The binder covers a run of β-strands and an adjoining loop on a bacterial DUF3127 domain-containing protein, a surface where aromatic rings lie among charged side chains. All structures and binding effects here come from computation, and none has been measured.

Target: MFKISGILKVKNDTVQVSEKFSKREFVLTDNASMYPQDIMFQLTQDKCSLIDGFNMQDQIEVSFNLRGREWTSPQGEVKYFNTLEAWRIEKVGTPSMGGGIPSGGPTAMSLDPIATPSASTAPSDDDDLPF

Starting 74-residue minibinder: SFADRIIEILINLLSEAVPNGNYRKASYYAYEGFRLIKRYGADERLKKLLINVLEFAHFIFRDDEYEKYVEELQ

The two are predicted to dock like this:
């Protein structure tokens, strides 16, 4: 299992690759070192919607799988194809207490909100912004 | 043979379309290459080349039709 955190730089539209397969590409900038890395990820099928709740410049954490294949052309040229398939995206700086509080709507409906929330359900960062 | 020449051209075109992500061209070339081999036959080299790129197309496009072609060619 692989994870990386960074800044959402690019969010492309969902593309229908074939009749039964859709994908969506996004780019994360990893600023962990002196040399920023722009890393492209793919979301596939029903996971294409995972990025909908995130805005460009958000700090996110991406969980992903590596996929790769060697392919030799008819002319004998060997090529390698790698893809990074994201399967989970979370906002960085909002720690999840108790391991996996479901995200989404009001806590009174689909959640068991009896835990003592600190910032997870409060009107949060919007109250702190100068807008 | 003439059919072998066309099949080899289709394999080369398919081999370009798949890594470029061109699903419409890949679907067309794969079907035509498959159809010609089924109708006219091909030597084992051409058959193996088509199977190789069809398996790669299945990896890239995740379309089971490519796997069906592979099964019918073996």
């Amino acid at each position: 299992m692989f994870k990386i955190s960074g800044i959402l730089k690019v969010k492309n539209d969902t593309v229908q690759v074939s009749e039964k397969f859709s994908k969506r590409e996004f780019v994360l900038t990893d600023n962990a070192s002196m040399y920023p890395q722009d890393i492209m990820f793919q979301l596939t099928q029903d996971k294409c919607s995972l990025i909908d709740g995130f805005n460009m410049q958000d700090q996110i954490e991406v969980s992903f799988n590596l996929r790769g294949r060697e392919w030799t052309s008819p002319q004998g040229e060997v090529k390698y194809f790698n893809t990074l398939e994201a399967w989970r995206i979370e906002k960085v700086g909002t720690p999840s207490m108790g391991g996996g509080i479901p995200s989404g709507g009001p806590t009174a409906m689909s959640l068991d909100p009896i835990a003592t929330p600190s910032a997870s359900t409060a009107p949060s960062d919007d109250d702190d912004l100068p807008f | 043979s003439f059919a072998d020449r066309i099949i080899e051209i289709l394999i080369n075109l398919l081999s370009e379309a798949v890594p470029n992500g061109n699903y419409r061209k890949a679907s067309y070339y794969a079907y035509e290459g498959f159809r010609l081999i089924k109708r006219y036959g091909a030597d084992e080299r051409l058959k193996k080349l088509l199977i190789n790129v069809l398996e790669f197309a299945h990896f890239i496009f995740r379309d089971d039709e490519y796997e069906k072609y592979v099964e019918e060619l073996q």

The binder's helix 3 lies along the target strand from Arg67 to Thr72, while helix 1 meets the target loop at Pro74 and Gln75. Helix 2 reaches target Val17 and Ser18. Each variant is built on the best binder so far, the template, and compared with it.

## Asn12Ile, Phe59Gln and Arg62Phe

Combining Asn12Ile, Phe59Gln and Arg62Phe gives a variant that ranks lower. In the template, Asn12 hydrogen-bonds to target Gln75, Phe59 rests on target Arg67, Gly68 and Arg69, and Arg62 forms a salt bridge with target Glu85. Each substitution discards the chemistry behind one of these interactions, but no reliable pose emerges to show which matters.

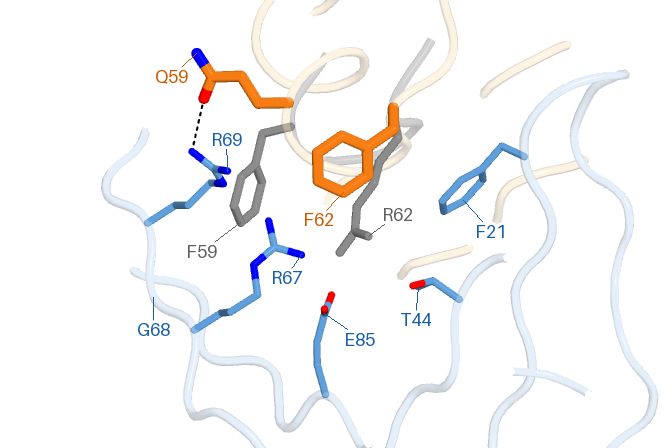
Arg62Phe and Phe59Gln, with old side chains gray, new ones orange and target residues, including Arg67 and Glu85, blue. Here and below, any dashes link polar atoms that lie close in one sampled model; the description keeps to bonds found in a majority of the models.

## Glu55Ser and Phe61Leu

With Glu55Ser and Phe61Leu in helix 3, the predicted effect is negative. The template's Glu55 only grazes target Arg69, whereas Phe61 sits against target Val17. Losing that ring may be the greater cost, though the variant's placement is uncertain and neither change is isolated.

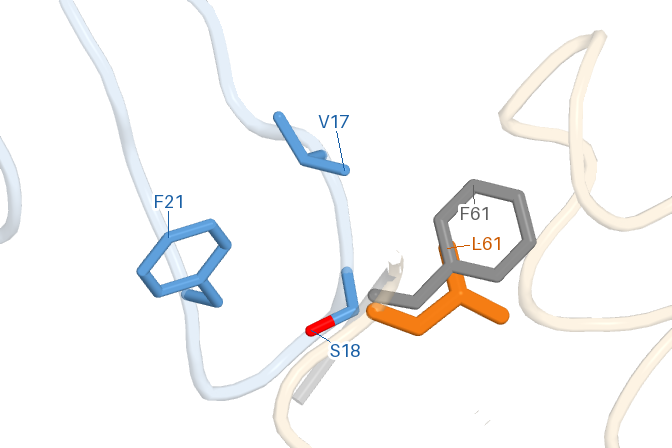
Phe61Leu beside target Val17, Ser18 and Phe21.

## Ile11Val, Tyr23Ile and Arg62Trp

The variant carrying Ile11Val, Tyr23Ile and Arg62Trp is predicted to bind more weakly. Beforehand, Ile11 brushes target Pro74, Tyr23 covers target Val17 and Ser18, and Arg62 lies against target Phe21 and Arg67. Tryptophan cannot replace arginine's charge pairing with target Glu85, one possible explanation in the absence of a dependable pose.

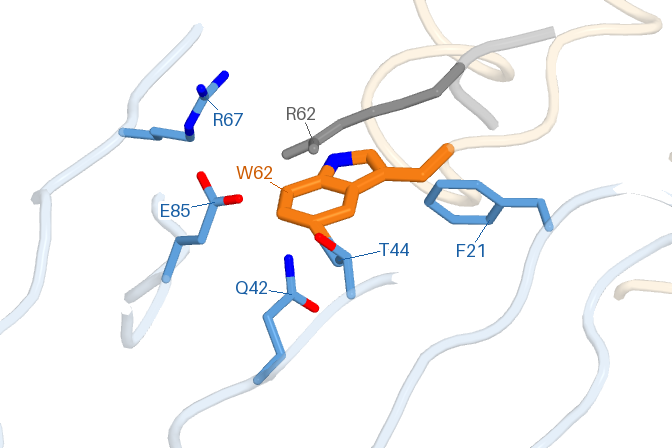
Arg62Trp near target Phe21, Arg67 and Glu85.

## Phe59Trp

Phe59Trp, in helix 3, ranks far higher and becomes the template. Tryptophan keeps the contacts with target Arg67, Gly68 and Arg69, reaches target Phe81, and adds a backbone hydrogen bond to target Arg67. Glycine leaves room between the two long arginine side chains, and the broader indole probably fills it more completely.

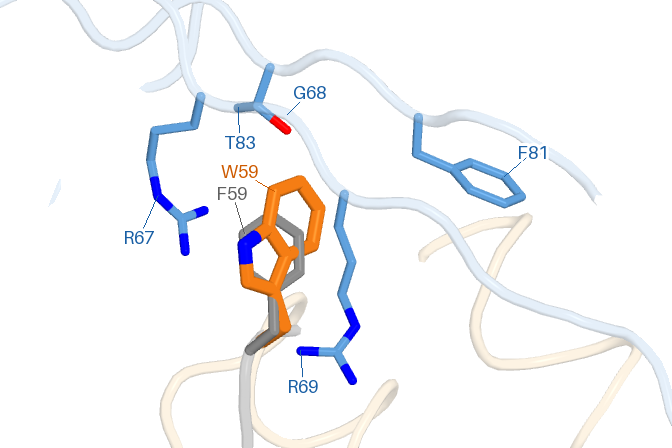
Phe59Trp with target Arg67, Gly68, Arg69 and Phe81.

## Val53Tyr

Val53Tyr has a strongly negative predicted effect. The valine, on helix 3, makes only glancing contact with target Trp71, and the tyrosine variant cannot be placed with confidence. A bulky, rigid ring may simply not fit here.

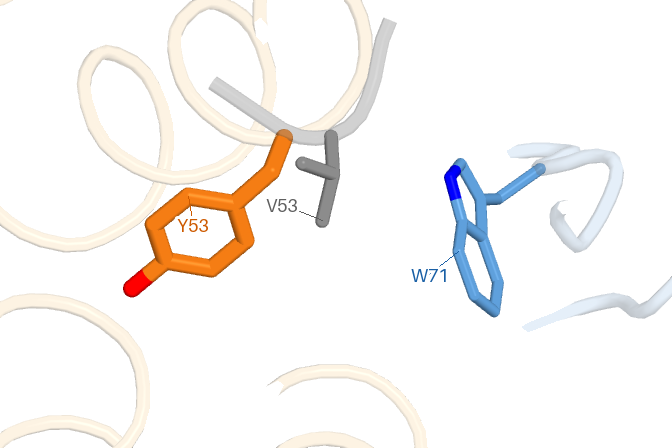
Val53Tyr near target Trp71, with the variant laid onto the template's pose.

## Val53Gln

Val53Gln ranks about level with the template and is not kept. Glutamine lies against target Trp71 and hydrogen-bonds to it and to the backbone of target Thr72. As the pose shifts, binder Pro19 gains contact with target Trp71 while binder Ser15 loses it, and binder Arg62 stops packing against target Arg67. The gains may be offset by such losses, or by the cost of stripping water from an amide.

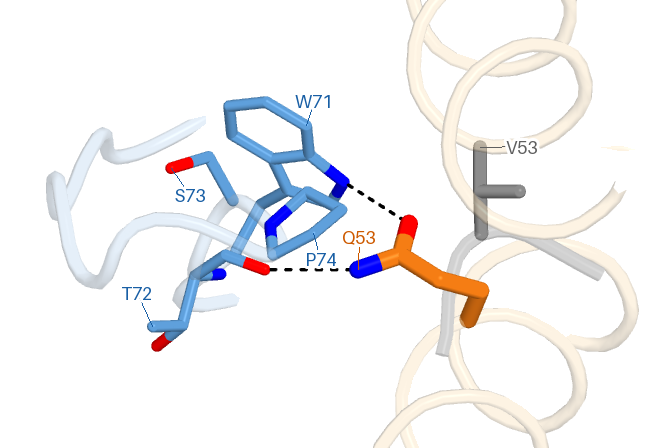
Val53Gln beside target Trp71, Thr72 and Pro74.

## Asn12Val, Asn52Trp and Phe56Leu

Together, Asn12Val, Asn52Trp and Phe56Leu rank lower. Binder position 12 loses its faint contact with the target loop, and position 52 trades a hydrogen bond to the target's Thr72 backbone for a backbone hydrogen bond with target Trp71. Leu56 still meets target Trp71 and Phe81 but, unlike phenylalanine, misses target Arg69. These losses seem to outweigh a new salt bridge from binder Glu55 to that arginine.

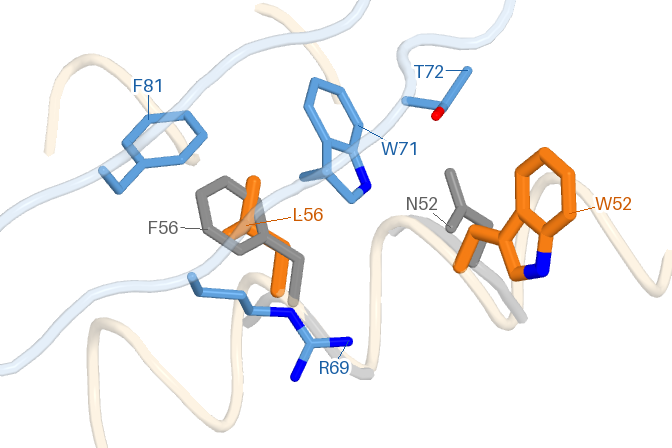
Phe56Leu and Asn52Trp with target Arg69, Trp71, Thr72 and Phe81.

## Asn52Ser, Trp59Phe and Arg62Gly

With Asn52Ser, Trp59Phe and Arg62Gly, the design is predicted to bind far more weakly. It shortens the residue bonded to target Thr72, shrinks the ring over target Gly68 and removes the partner of target Glu85. No trustworthy pose results, plausibly because several anchors are disturbed at once.

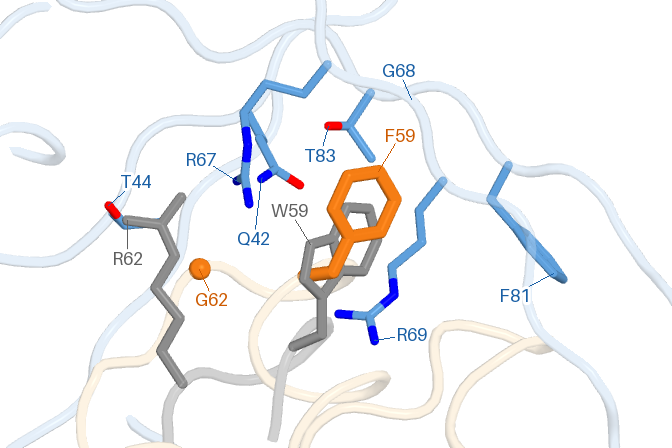
Trp59Phe and Arg62Gly near target Arg67, Gly68, Arg69 and Phe81.

## Asn12Gln, Asn52Arg and Val53Gln

The combination of Asn12Gln, Asn52Arg and Val53Gln ranks higher and is carried forward. In a shifted pose, Gln12 hydrogen-bonds to target Gln75, which the template's shorter asparagine only skims. Arg52 leans on target Thr72, giving up asparagine's bond to that backbone, while Gln53 bonds to both it and target Trp71. Since Val53Gln alone is neutral, the gain presumably needs one or both of the other substitutions.

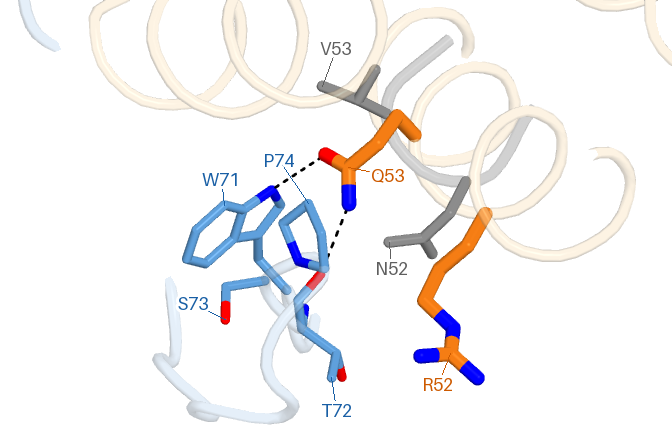
Val53Gln and Asn52Arg beside target Trp71, Thr72 and Pro74.

## Lys25His

Lys25His leaves the ranking essentially unchanged, and the template stays. Neither side chain at this helix 2 position holds a steady contact with the target, which probably explains the indifference.

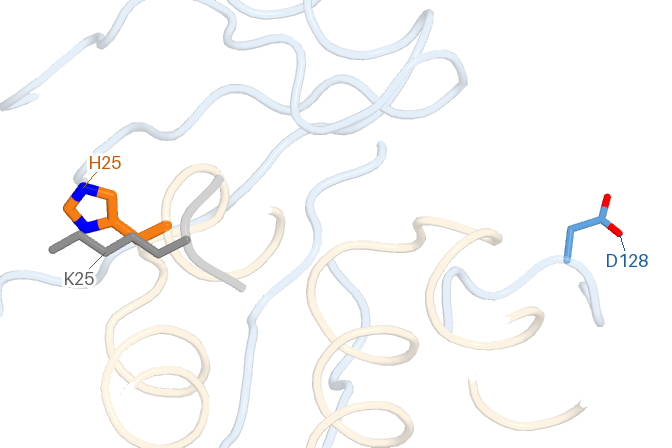
Lys25His with target Asp128.

## Val18Ala and Gly21Glu

For Val18Ala with Gly21Glu, the predicted effect is positive, and both enter the template. Binder position 18 has no lasting target contact either way. In the binder's loop, Gly21 scarcely reaches target Asp127 and Leu129, whereas Glu21 forms a salt bridge with target Lys23, albeit near the like charge of target Glu25. That bridge is an attractive explanation, but the pose also shifts and the two substitutions are not tested separately.

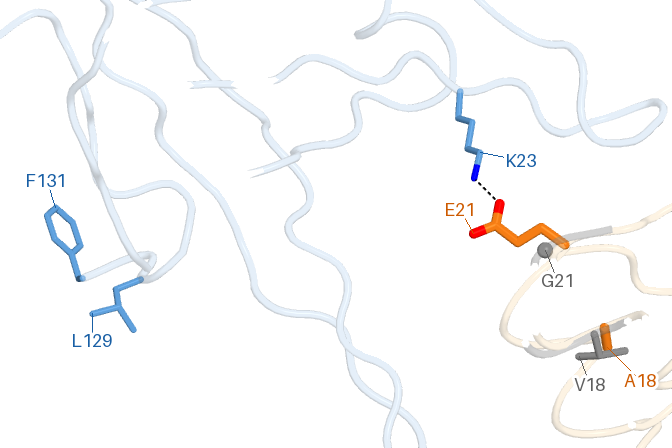
Gly21Glu and Val18Ala with target Lys23, Leu129 and Phe131.

## Pro19Asp and Tyr23Glu

Pro19Asp paired with Tyr23Glu ranks far lower. The template's Pro19 nestles against target Trp71 and Phe81, and its Tyr23 against target Val17 and Ser18. Carboxylates probably suit these largely nonpolar patches poorly, although the variant's pose is too uncertain to confirm it.

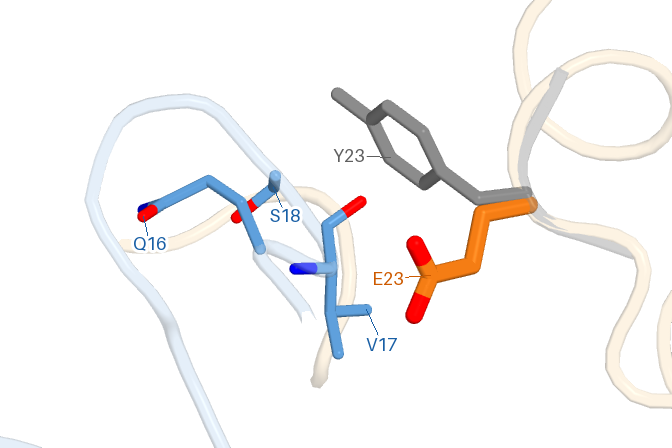
Tyr23Glu near target Gln16, Val17 and Ser18, with the variant laid onto the template's pose.

## Ser15Ala, Trp59Phe and Arg62Gly

The predicted effect of Ser15Ala, Trp59Phe and Arg62Gly is strongly negative. Ala15 stays against target Pro74 and adds a backbone hydrogen bond to target Trp71. Phe59 retains tryptophan's packing partners but loses the backbone bond to target Arg67, while Gly62 forfeits the salt bridge and hardly reaches target Phe21. Binder Ile11, Gln12 and Arg52 also lose contacts, suggesting a loosening across the interface.

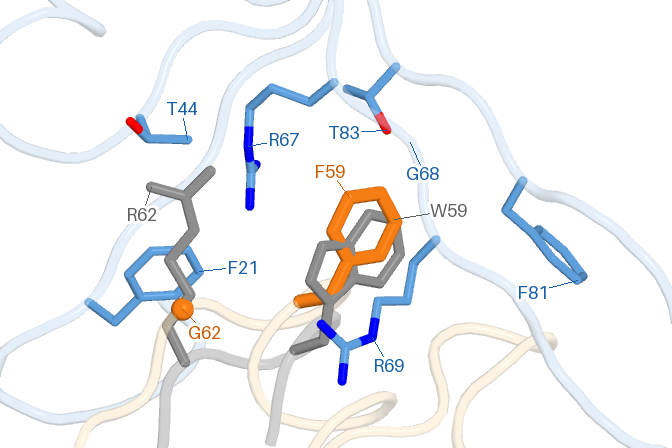
Trp59Phe and Arg62Gly with target Phe21, Arg67, Arg69 and Phe81.

## Asn22Asp

Asn22Asp is predicted to bind about as tightly as the template and is not adopted. This binder loop residue has no stable target partner in either form, so the added charge apparently matters little.

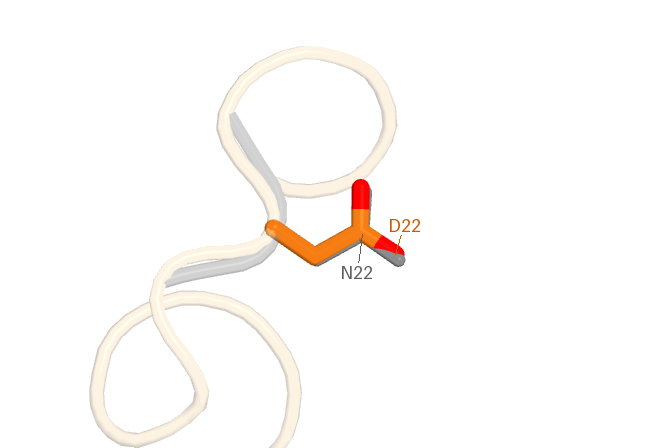
Asn22Asp, with no target residue close enough to be drawn.

## Pro19Lys

Pro19Lys ranks far lower. Lysine keeps proline's contact with target Trp71 but not with target Phe81. Despite some new contacts elsewhere, binder Tyr23 leaves target Val17 and binder Phe56 leaves target Arg69. Proline's compact ring probably both fits the aromatic pair and holds the binder's loop in shape, which would also fit the earlier aspartate result.

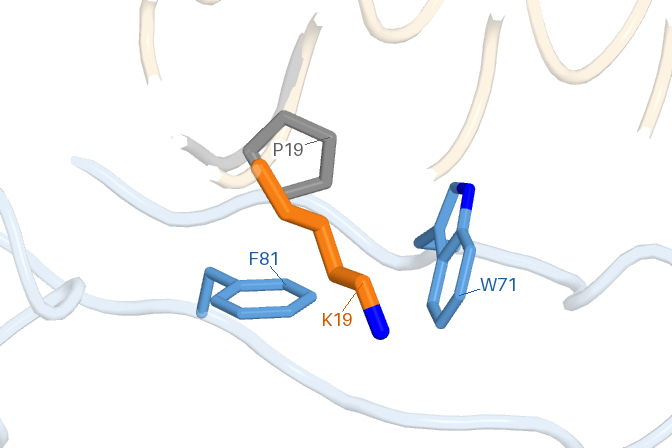
Pro19Lys beside target Trp71 and Phe81, with the old binder laid onto the new pose.

## Tyr23Leu and Trp59Ile

A variant with Tyr23Leu and Trp59Ile is predicted to bind much more weakly. Leu23 keeps target Val17 but loses target Ser18, and of tryptophan's partners Ile59 retains only target Arg69. Binder Arg62 also loses its salt bridge to target Glu85. Smaller aliphatic side chains seem unable to cover what the flat rings span, though their separate costs are unknown.

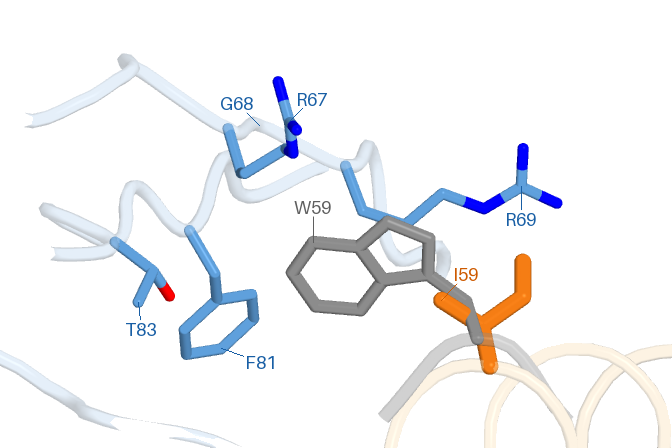
Trp59Ile with target Arg67, Gly68, Arg69 and Phe81.

## The resulting design

The best design carries Asn12Gln, Val18Ala, Gly21Glu, Asn52Arg, Val53Gln and Phe59Trp. It ranks far higher than the start, and its interface is predicted with confidence.

Final sequence: SFADRIIEILIQLLSEAAPNENYRKASYYAYEGFRLIKRYGADERLKKLLIRQLEFAHWIFRDDEYEKYVEELQ

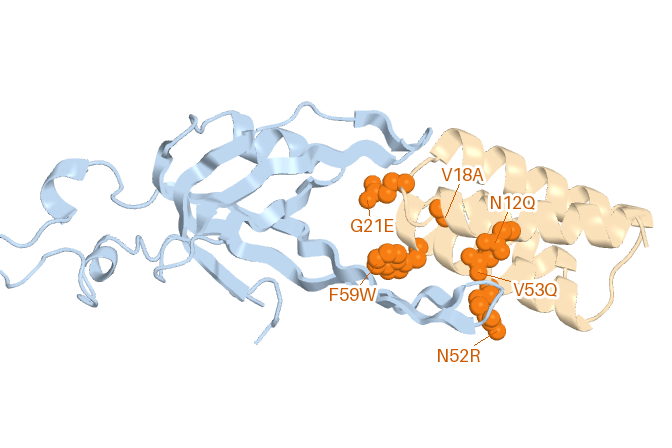
The whole final complex, with the target pale blue, the binder pale orange and side chains that differ from the start as orange spheres.

## What this target wants

The predictions favor a core of rings over target Arg67 to Trp71 and Phe81. The clearest evidence is for tryptophan at binder position 59 and proline at 19, each supported by a single substitution. The binder's aromatic Phe56, Tyr23 and Phe61 also appear worth keeping, though they are only tested in combinations.

Around that core, the favored binder offers long polar side chains: Arg62 for target Glu85, Glu21 for target Lys23, Gln12 for target Gln75, and Arg52 and Gln53 around target Thr72. Extra hydrogen bonds alone do not guarantee a higher rank, and the changes at binder positions 22 and 25, which lack steady contacts, make little difference.

The predictions argue against a bulky ring at binder position 53, a charged residue at 19, a smaller side chain at 59, and combinations that remove Arg62 or the interface's aromatic rings.